Side-chain replacements in a nanobody against a bacterial ParE-like toxin

Target, a ParE-like toxin domain protein of a type II toxin-antitoxin system: MSYKDSYHPRVKSDLKKIDIGAAREIHDIHVEIILKNPYVPEELYGDLKGVRSYHFKKNKVDYRIAYSINDNEKVIYFLMIGKRENFYEILRRRLT

Starting nanobody: EVQLVESGGGLVQAGGSLRLSCVASGIDIDNHAMAWYRQPPGNERDWVATIFLDITFYADSVKGRFTVSRDNAKNTLYLQMNSLEPEDTATYYCWDRRSDIWGQGTLVTVSS

This is the structural model for those sequences.
Amino acid sequence: MSYKDSYHPRVKSDLKKIDIGAAREIHDIHVEIILKNPYVPEELYGDLKGVRSYHFKKNKVDYRIAYSINDNEKVIYFLMIGKRENFYEILRRRLT
Amino acid sequence: EVQLVESGGGLVQAGGSLRLSCVASGIDIDNHAMAWYRQPPGNERDWVATIFLDITFYADSVKGRFTVSRDNAKNTLYLQMNSLEPEDTATYYCWDRRSDIWGQGTLVTVSS
């Protein structure tokens, strides 16, 4: 049974800030990969334990997709999407 | 129960316009990834357009002619189709990724 996608309210603005081609790739490829195999991307450490980070490159830009898994409801909750720079600092602030 | 119901299909002459509607019930479609597909007679179902949160994408064959939009207050997805061509003749379906539900389809026939 595949997981359902769910999004933190701030992800709308995250997507508006990145290249349209990267946003399309996120929709067409990367979300689908995550929903199909959500435990493959590595779990983060410390105060971000329970959050996983998926990485990809497009046009020499490193992107991150942070999410958590609600396995009881079969829901992947997408927390943040953005470029590598300061990603985890910004994520920590979003989650506090 | 979750349902998607398409409407707005019909017969139109080439060069004309139609607006399709997809009314959702049983779910709130805000912040969903949703799409329009079409199935030409005797062919496979083809992707037409996607709305991903607030970002839209289009198949090359419809880019510049079709516009997808969403009215969250009416829980409705729209497809505005302009400059229609006979090759646009198909049954049009809306799809919601989160629920994995398809509508029943609405037939669009474009005559030359």

The site comprised the target's strand residues K4 to Y7, helical residues from P9 to K16 and from I20 to E32, and the loop residues I18 and D19. The nanobody met it mainly through CDR2, with further contacts from CDR1, CDR3 and framework W47. Nanobody numbering is sequential along the chain.

All structures and binding effects described here were inferred by computation, and none was observed experimentally. Each step modified the running best, initially the starting nanobody, and was compared with it.

1. R97G, in CDR3, was predicted to impair binding severely. The arginine had formed salt bridges with the target's D5 and E32 and hydrogen bonds to its Y7 and the backbone of its H27. Glycine has no side chain to supply either reach or charge, which probably explains why the variant could not be placed reliably on the target. R97 was retained.

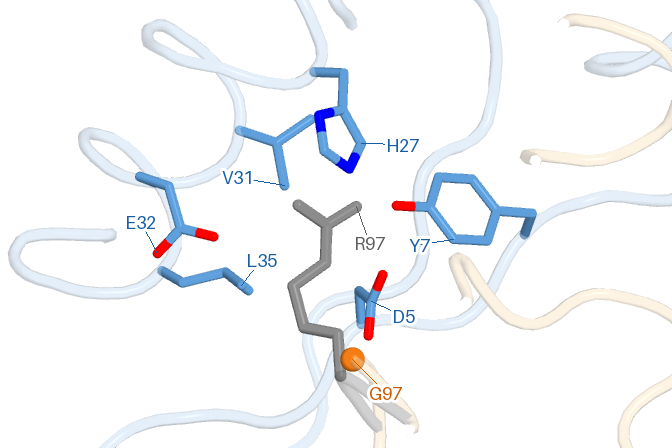
R97G laid onto the earlier pose near target D5, Y7, H27 and E32, with the old side chain gray, the replacement orange and target residues blue. Here and below, any dashes link polar atoms that lie close in one sampled model; the description keeps to bonds found in a majority of the models.

2. L53T, D54L and Y58R, all in CDR2, gave a much lower predicted affinity and were discarded. L53 had packed against the target's Y7, V11, K12 and L15, D54 had paired with its K16, and Y58 had only grazed its R24. No dependable pose emerged. Lost hydrophobic bulk, lost negative charge and an arginine added near R24 were all plausible causes.

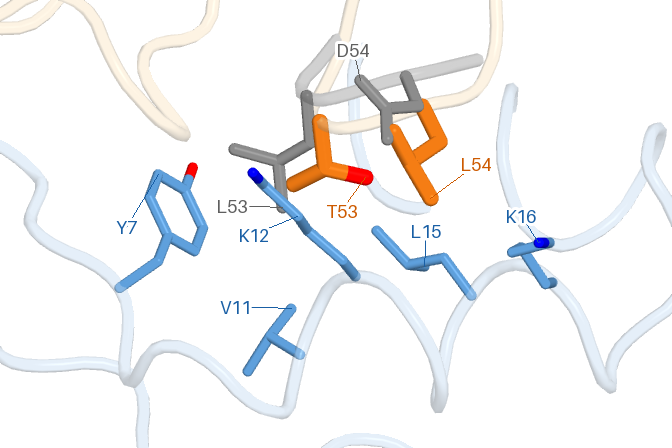
L53T and D54L with target Y7, V11, K12, L15 and K16.

3. F52I was predicted to destabilize the complex greatly, so F52 stayed. Its ring, in CDR2, had lain against the target's Y7, L15, I26 and H27, whereas the variant had no trustworthy binding mode. Isoleucine is also hydrophobic, which suggested that the size and flat shape of the ring mattered as well.

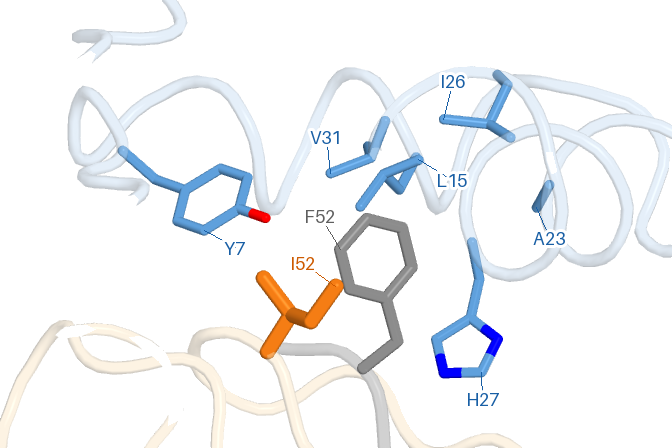
F52I with target Y7, L15, I26 and H27.

4. Predicted affinity was lower with D30T, in CDR1. The aspartate had formed a salt bridge with the target's K12, while the neutral threonine made no lasting contact. The charge pair seemed useful in this setting, and D30 was kept.

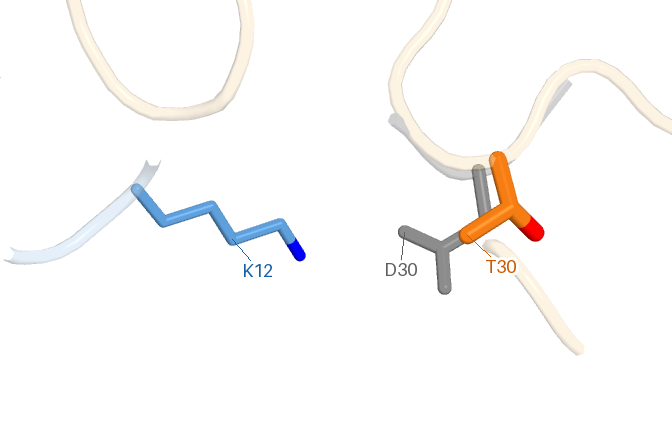
D30T with target K12.

5. A33T in CDR1, with D54F and I55F in CDR2, was predicted to diminish binding sharply. T33 packed on the target's H27, which alanine had only brushed. F54 still lay against target K12 and K16 but could not form a salt bridge. F55 kept the contact with target L15 and exchanged K16 for I20 and A23, while the nanobody's L53 lost target V11. The new packing apparently did not repay these losses, and the set was dropped.

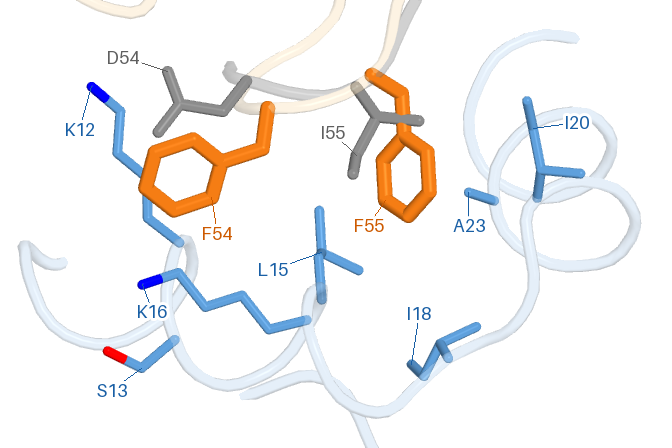
I55F and D54F with target K12, L15, K16, I20 and A23.

6. F52Q and F57Y in CDR2, with R97Y in CDR3, were predicted to be very harmful and were rejected. The variant had no reliable pose. Glutamine put a polar amide where F52 had filled a largely hydrophobic patch, and tyrosine could not reproduce R97's salt bridges to target D5 and E32. Either change might have sufficed, so little could be learned about adding a hydroxyl to F57, which had covered target I20, A23, R24 and H27.

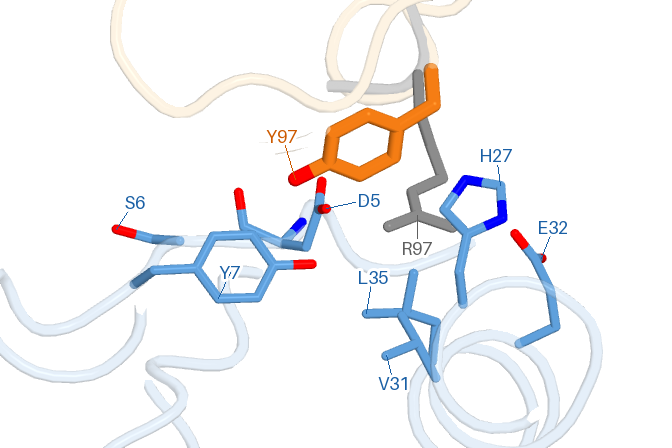
R97Y laid onto the earlier pose near target D5, Y7, H27 and E32.

7. D54Q alone gave a far lower predicted affinity and was not adopted. Glutamine still packed on the target's K12 and K16, but a hydrogen bond to K16 took the place of the salt bridge. The nanobody's F52 lost target I26, and its I55 shifted from target K16 to A23. A short acidic side chain appeared to suit these lysines better than a longer, neutral one, perhaps also by holding CDR2 in position.

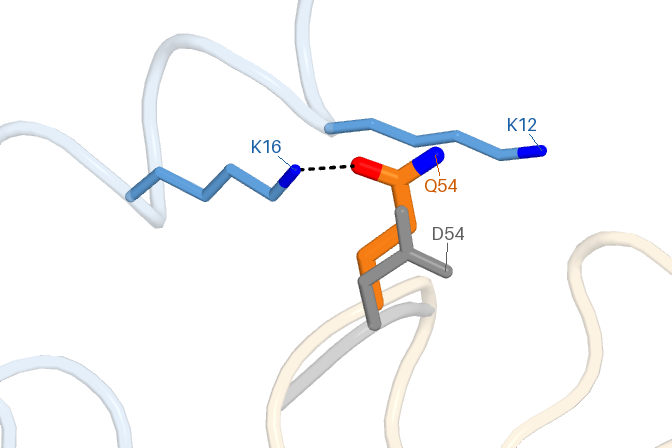
D54Q with target K12 and K16.

8. A33G, L53M and I55P were together predicted to impair binding strongly. G33 remained at the fringe, just touching the target's H27. M53 kept target Y7, V11 and K12 but lost L15, and P55 kept L15 but lost K16. The nanobody's F57 also left target H27. The thinner packing, possibly helped along by proline's constraint on the CDR2 backbone, offered a likely explanation. The running best was unchanged.

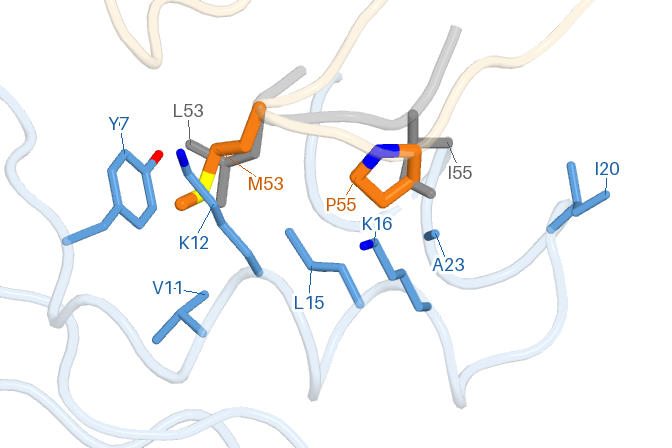
L53M and I55P with target Y7, V11, K12, L15 and K16.

9. N31Y, in CDR1, was predicted to improve binding. Asparagine had packed on the target's K12 and hydrogen-bonded to it. Tyrosine gave up that bond but covered both K12 and target P9. A proline ring and the hydrocarbon stem of a lysine offer nonpolar surface, and burying it was probably worth more than the hydrogen bond. This variant became the running best.

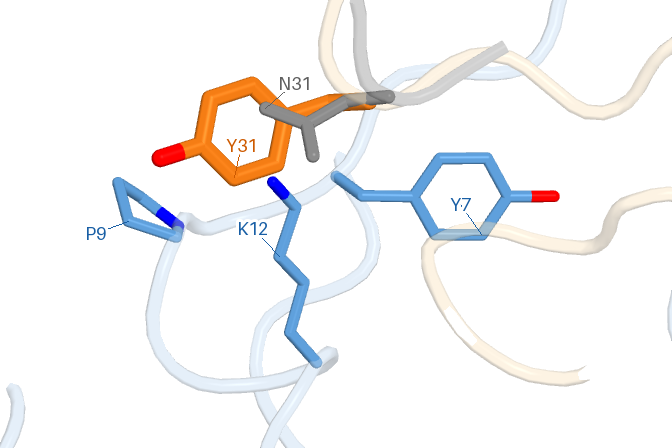
N31Y with target P9 and K12.

10. With Y31L, I55L and F57V, predicted affinity was lower, and the set was abandoned. L31 preserved the packing on target P9 and K12, while L55 moved from target L15 and K16 to I20 and A23. Of the target residues under F57, the small valine reached only R24, giving up I20, A23 and H27. Elsewhere, the nanobody's D54 stopped packing on target K16 and its R97 lost the salt bridge to target D5. Removal of the ring was a reasonable suspect, though it was not tested separately.

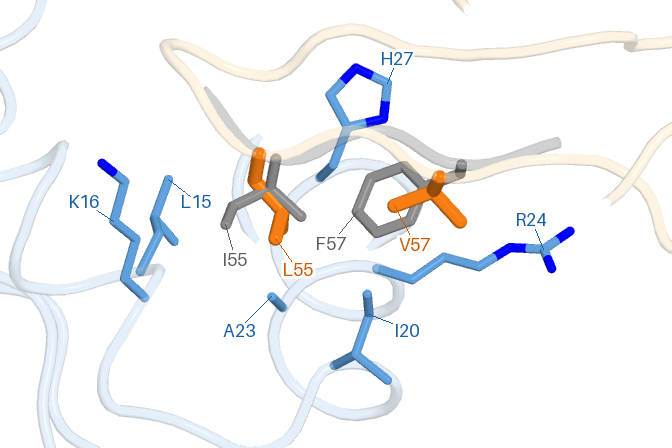
F57V and I55L with target L15, K16, I20, A23, R24 and H27.

11. S99D, in CDR3, was predicted to stabilize the complex. Serine had made no persistent contact, whereas aspartate formed a salt bridge with K4 on the target's strand. Recruiting an idle position to pair with this charge seemed to outweigh the loss of packing between the nanobody's R97 and target V31. D99 joined Y31 in the running best.

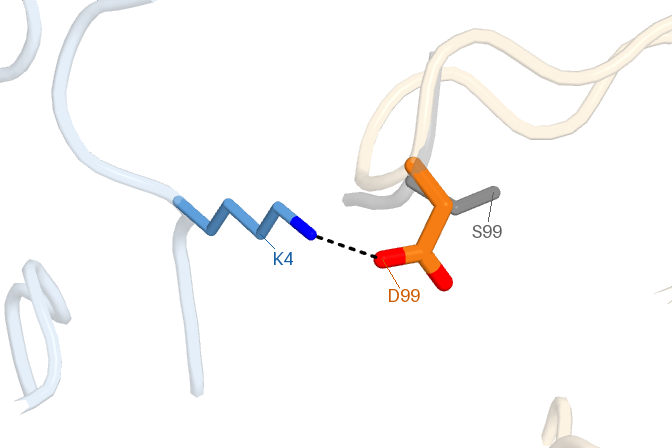
S99D with target K4.

12. T50N, D54Q and F57M, all in CDR2, were predicted to diminish binding greatly and were not kept. T50 had rested on the target's H27, F57 had spanned its I20, A23, R24 and H27, and D54 by now formed salt bridges with both its K12 and K16. The variant gave no convincing pose. D54Q had already fared badly alone, so the other replacements could not be judged individually.

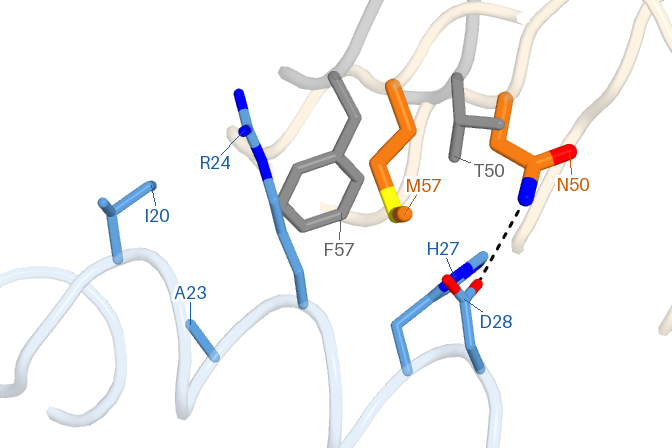
F57M and T50N with target I20, A23, R24 and H27.

13. Y31E, T50Q and R98K brought a much lower predicted affinity, leaving the running best as it was. No binding mode could be assigned with confidence. Glutamate placed a charge where Y31 had covered target P9 and K12, and glutamine lengthened the side chain beside target H27. In CDR3, R98 had packed on target K4 and hydrogen-bonded to the backbone of target D5. Lysine conserved its charge but lacked its flat guanidinium group. Any of these changes could have contributed.

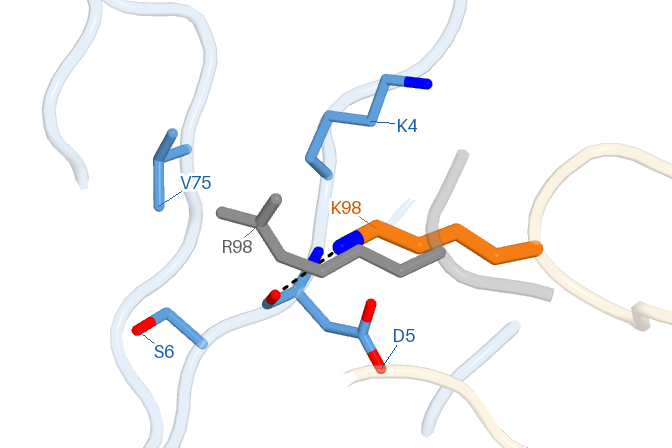
R98K with target K4, D5 and S6.

14. Y31R, A33M and L53I were predicted to destabilize the complex markedly. R31 kept the packing on target P9 and K12 and added a hydrogen bond to the backbone of target Y7. M33 packed on target H27, previously only grazed, and I53 kept target Y7, K12 and L15 but lost V11. The nanobody's W47 left target R24, and its D54 lost the salt bridge to target K12 and the packing on K16. Extra bulk at position 33, or positive charge beside K12, may have shifted the fit. The set was discarded.

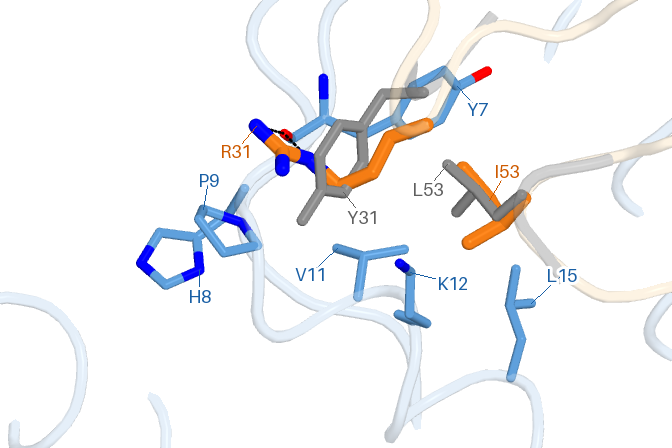
L53I and Y31R with target Y7, P9, V11, K12 and L15.

15. L53V, D54Y and R98W were predicted to be highly harmful and were left behind. Valine shortened the side chain that had reached target Y7, V11, K12 and L15. Tyrosine removed the charge facing target K12 and K16, and tryptophan put a bulky ring system where R98 had bonded to the backbone of target D5. With no credible pose, the effects could not be separated.

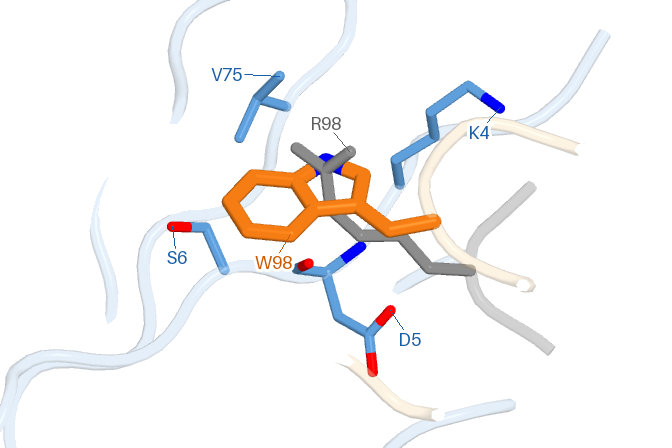
R98W with target K4, D5 and S6.

16. Y31L, L53I and I55R were predicted to boost binding, and all entered the running best. L31 still covered target P9 and K12, and I53 held all of leucine's contacts, including target V11. Where I55 had packed on target L15 and K16, arginine lay along L15, I20 and A23 and hydrogen-bonded to the backbone of L15 and I18. Its nonpolar stem and polar tip seemed well matched to this helix-loop junction, although no variant isolated its contribution. The nanobody's R97 regained target V31, while its D30 lost the salt bridge to target K12 and its D54 stopped packing on K16. Y31L and L53I had each appeared in a rejected set, showing that a group's result need not apply to every member.

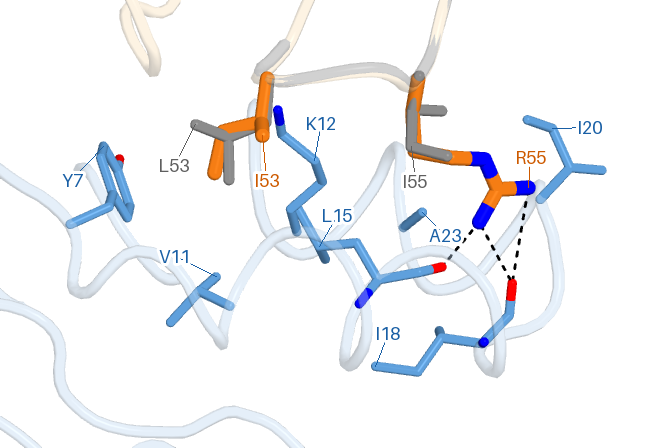
I55R and L53I with target Y7, V11, K12, L15, I18, I20 and A23.

17. Predicted affinity was far lower with I53W, F57Q and R97S, which were rejected. The variant could not be positioned reliably. Tryptophan may have crowded the space among target Y7, V11, K12 and L15. Glutamine removed the ring over target I20, A23, R24 and H27, and serine was too short and lacked the charge to bridge target D5 and E32.

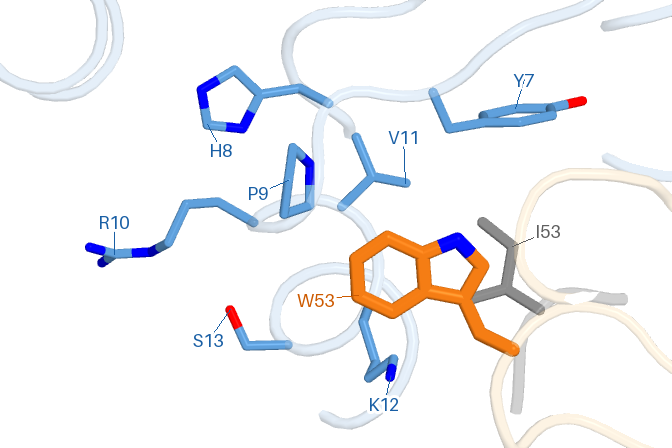
I53W laid onto the earlier pose near target Y7, V11 and K12.

18. F52D was predicted to impair binding drastically, and F52 was retained. Aspartate put a small, charged group where the ring had met target Y7, L15, I26 and H27, and no dependable pose resulted. As with isoleucine, loss of the broad ring was the likely problem, here compounded by the cost of burying a charge.

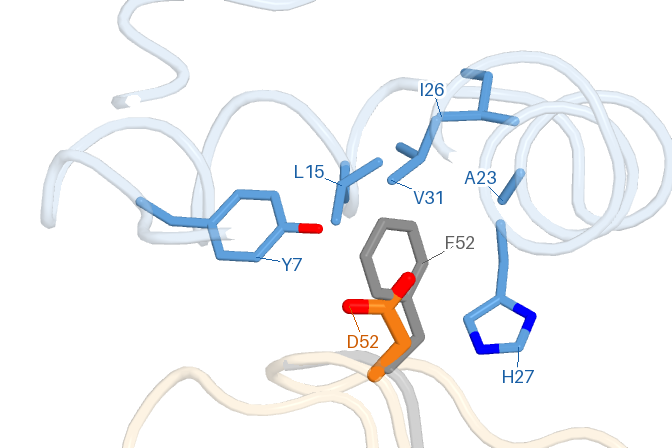
F52D laid onto the earlier pose near target Y7, L15, I26 and H27.

The best design overall came from step 16 and carried N31L, L53I, I55R and S99D relative to the start. Its interface was modelled with confidence, and its predicted affinity was much higher than that of the starting nanobody.

Final nanobody: EVQLVESGGGLVQAGGSLRLSCVASGIDIDLHAMAWYRQPPGNERDWVATIFIDRTFYADSVKGRFTVSRDNAKNTLYLQMNSLEPEDTATYYCWDRRDDIWGQGTLVTVSS

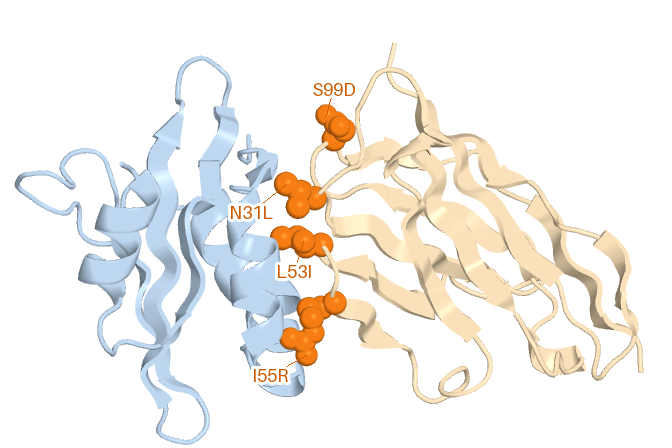
The whole final complex, with the target pale blue, the nanobody pale orange and side chains that differ from the start as orange spheres.

The predictions favored a hydrophobic CDR2 core bordered by well-placed charges. The core called for phenylalanine at nanobody position 52, against target Y7, L15, I26 and H27, and leucine or isoleucine at 53, against target Y7, V11, K12 and L15. Phenylalanine at 57 covered target I20, A23, R24 and H27, supported by the nanobody's T50 and W47, although it was only ever replaced alongside other residues. Tyrosine or leucine suited position 31, over target P9 and K12.

Among the charged nanobody positions, the predictions favored arginine at 97 between target D5 and E32, aspartate at 99 opposite target K4, and retention of R98 along the target's strand. Arginine at 55, reaching the backbone of target L15 and I18, belonged to the best combination. Aspartates at 30 and 54 were also preferred near the target's lysines, though their salt bridges were not evident in the final model.

The changes to avoid, on these predictions, were removing the ring at 52, replacing the arginine at 97 and neutralizing the aspartates at 30 or 54. Less direct evidence, from combined replacements, argued against larger side chains at 33 and smaller or much bulkier ones at 53.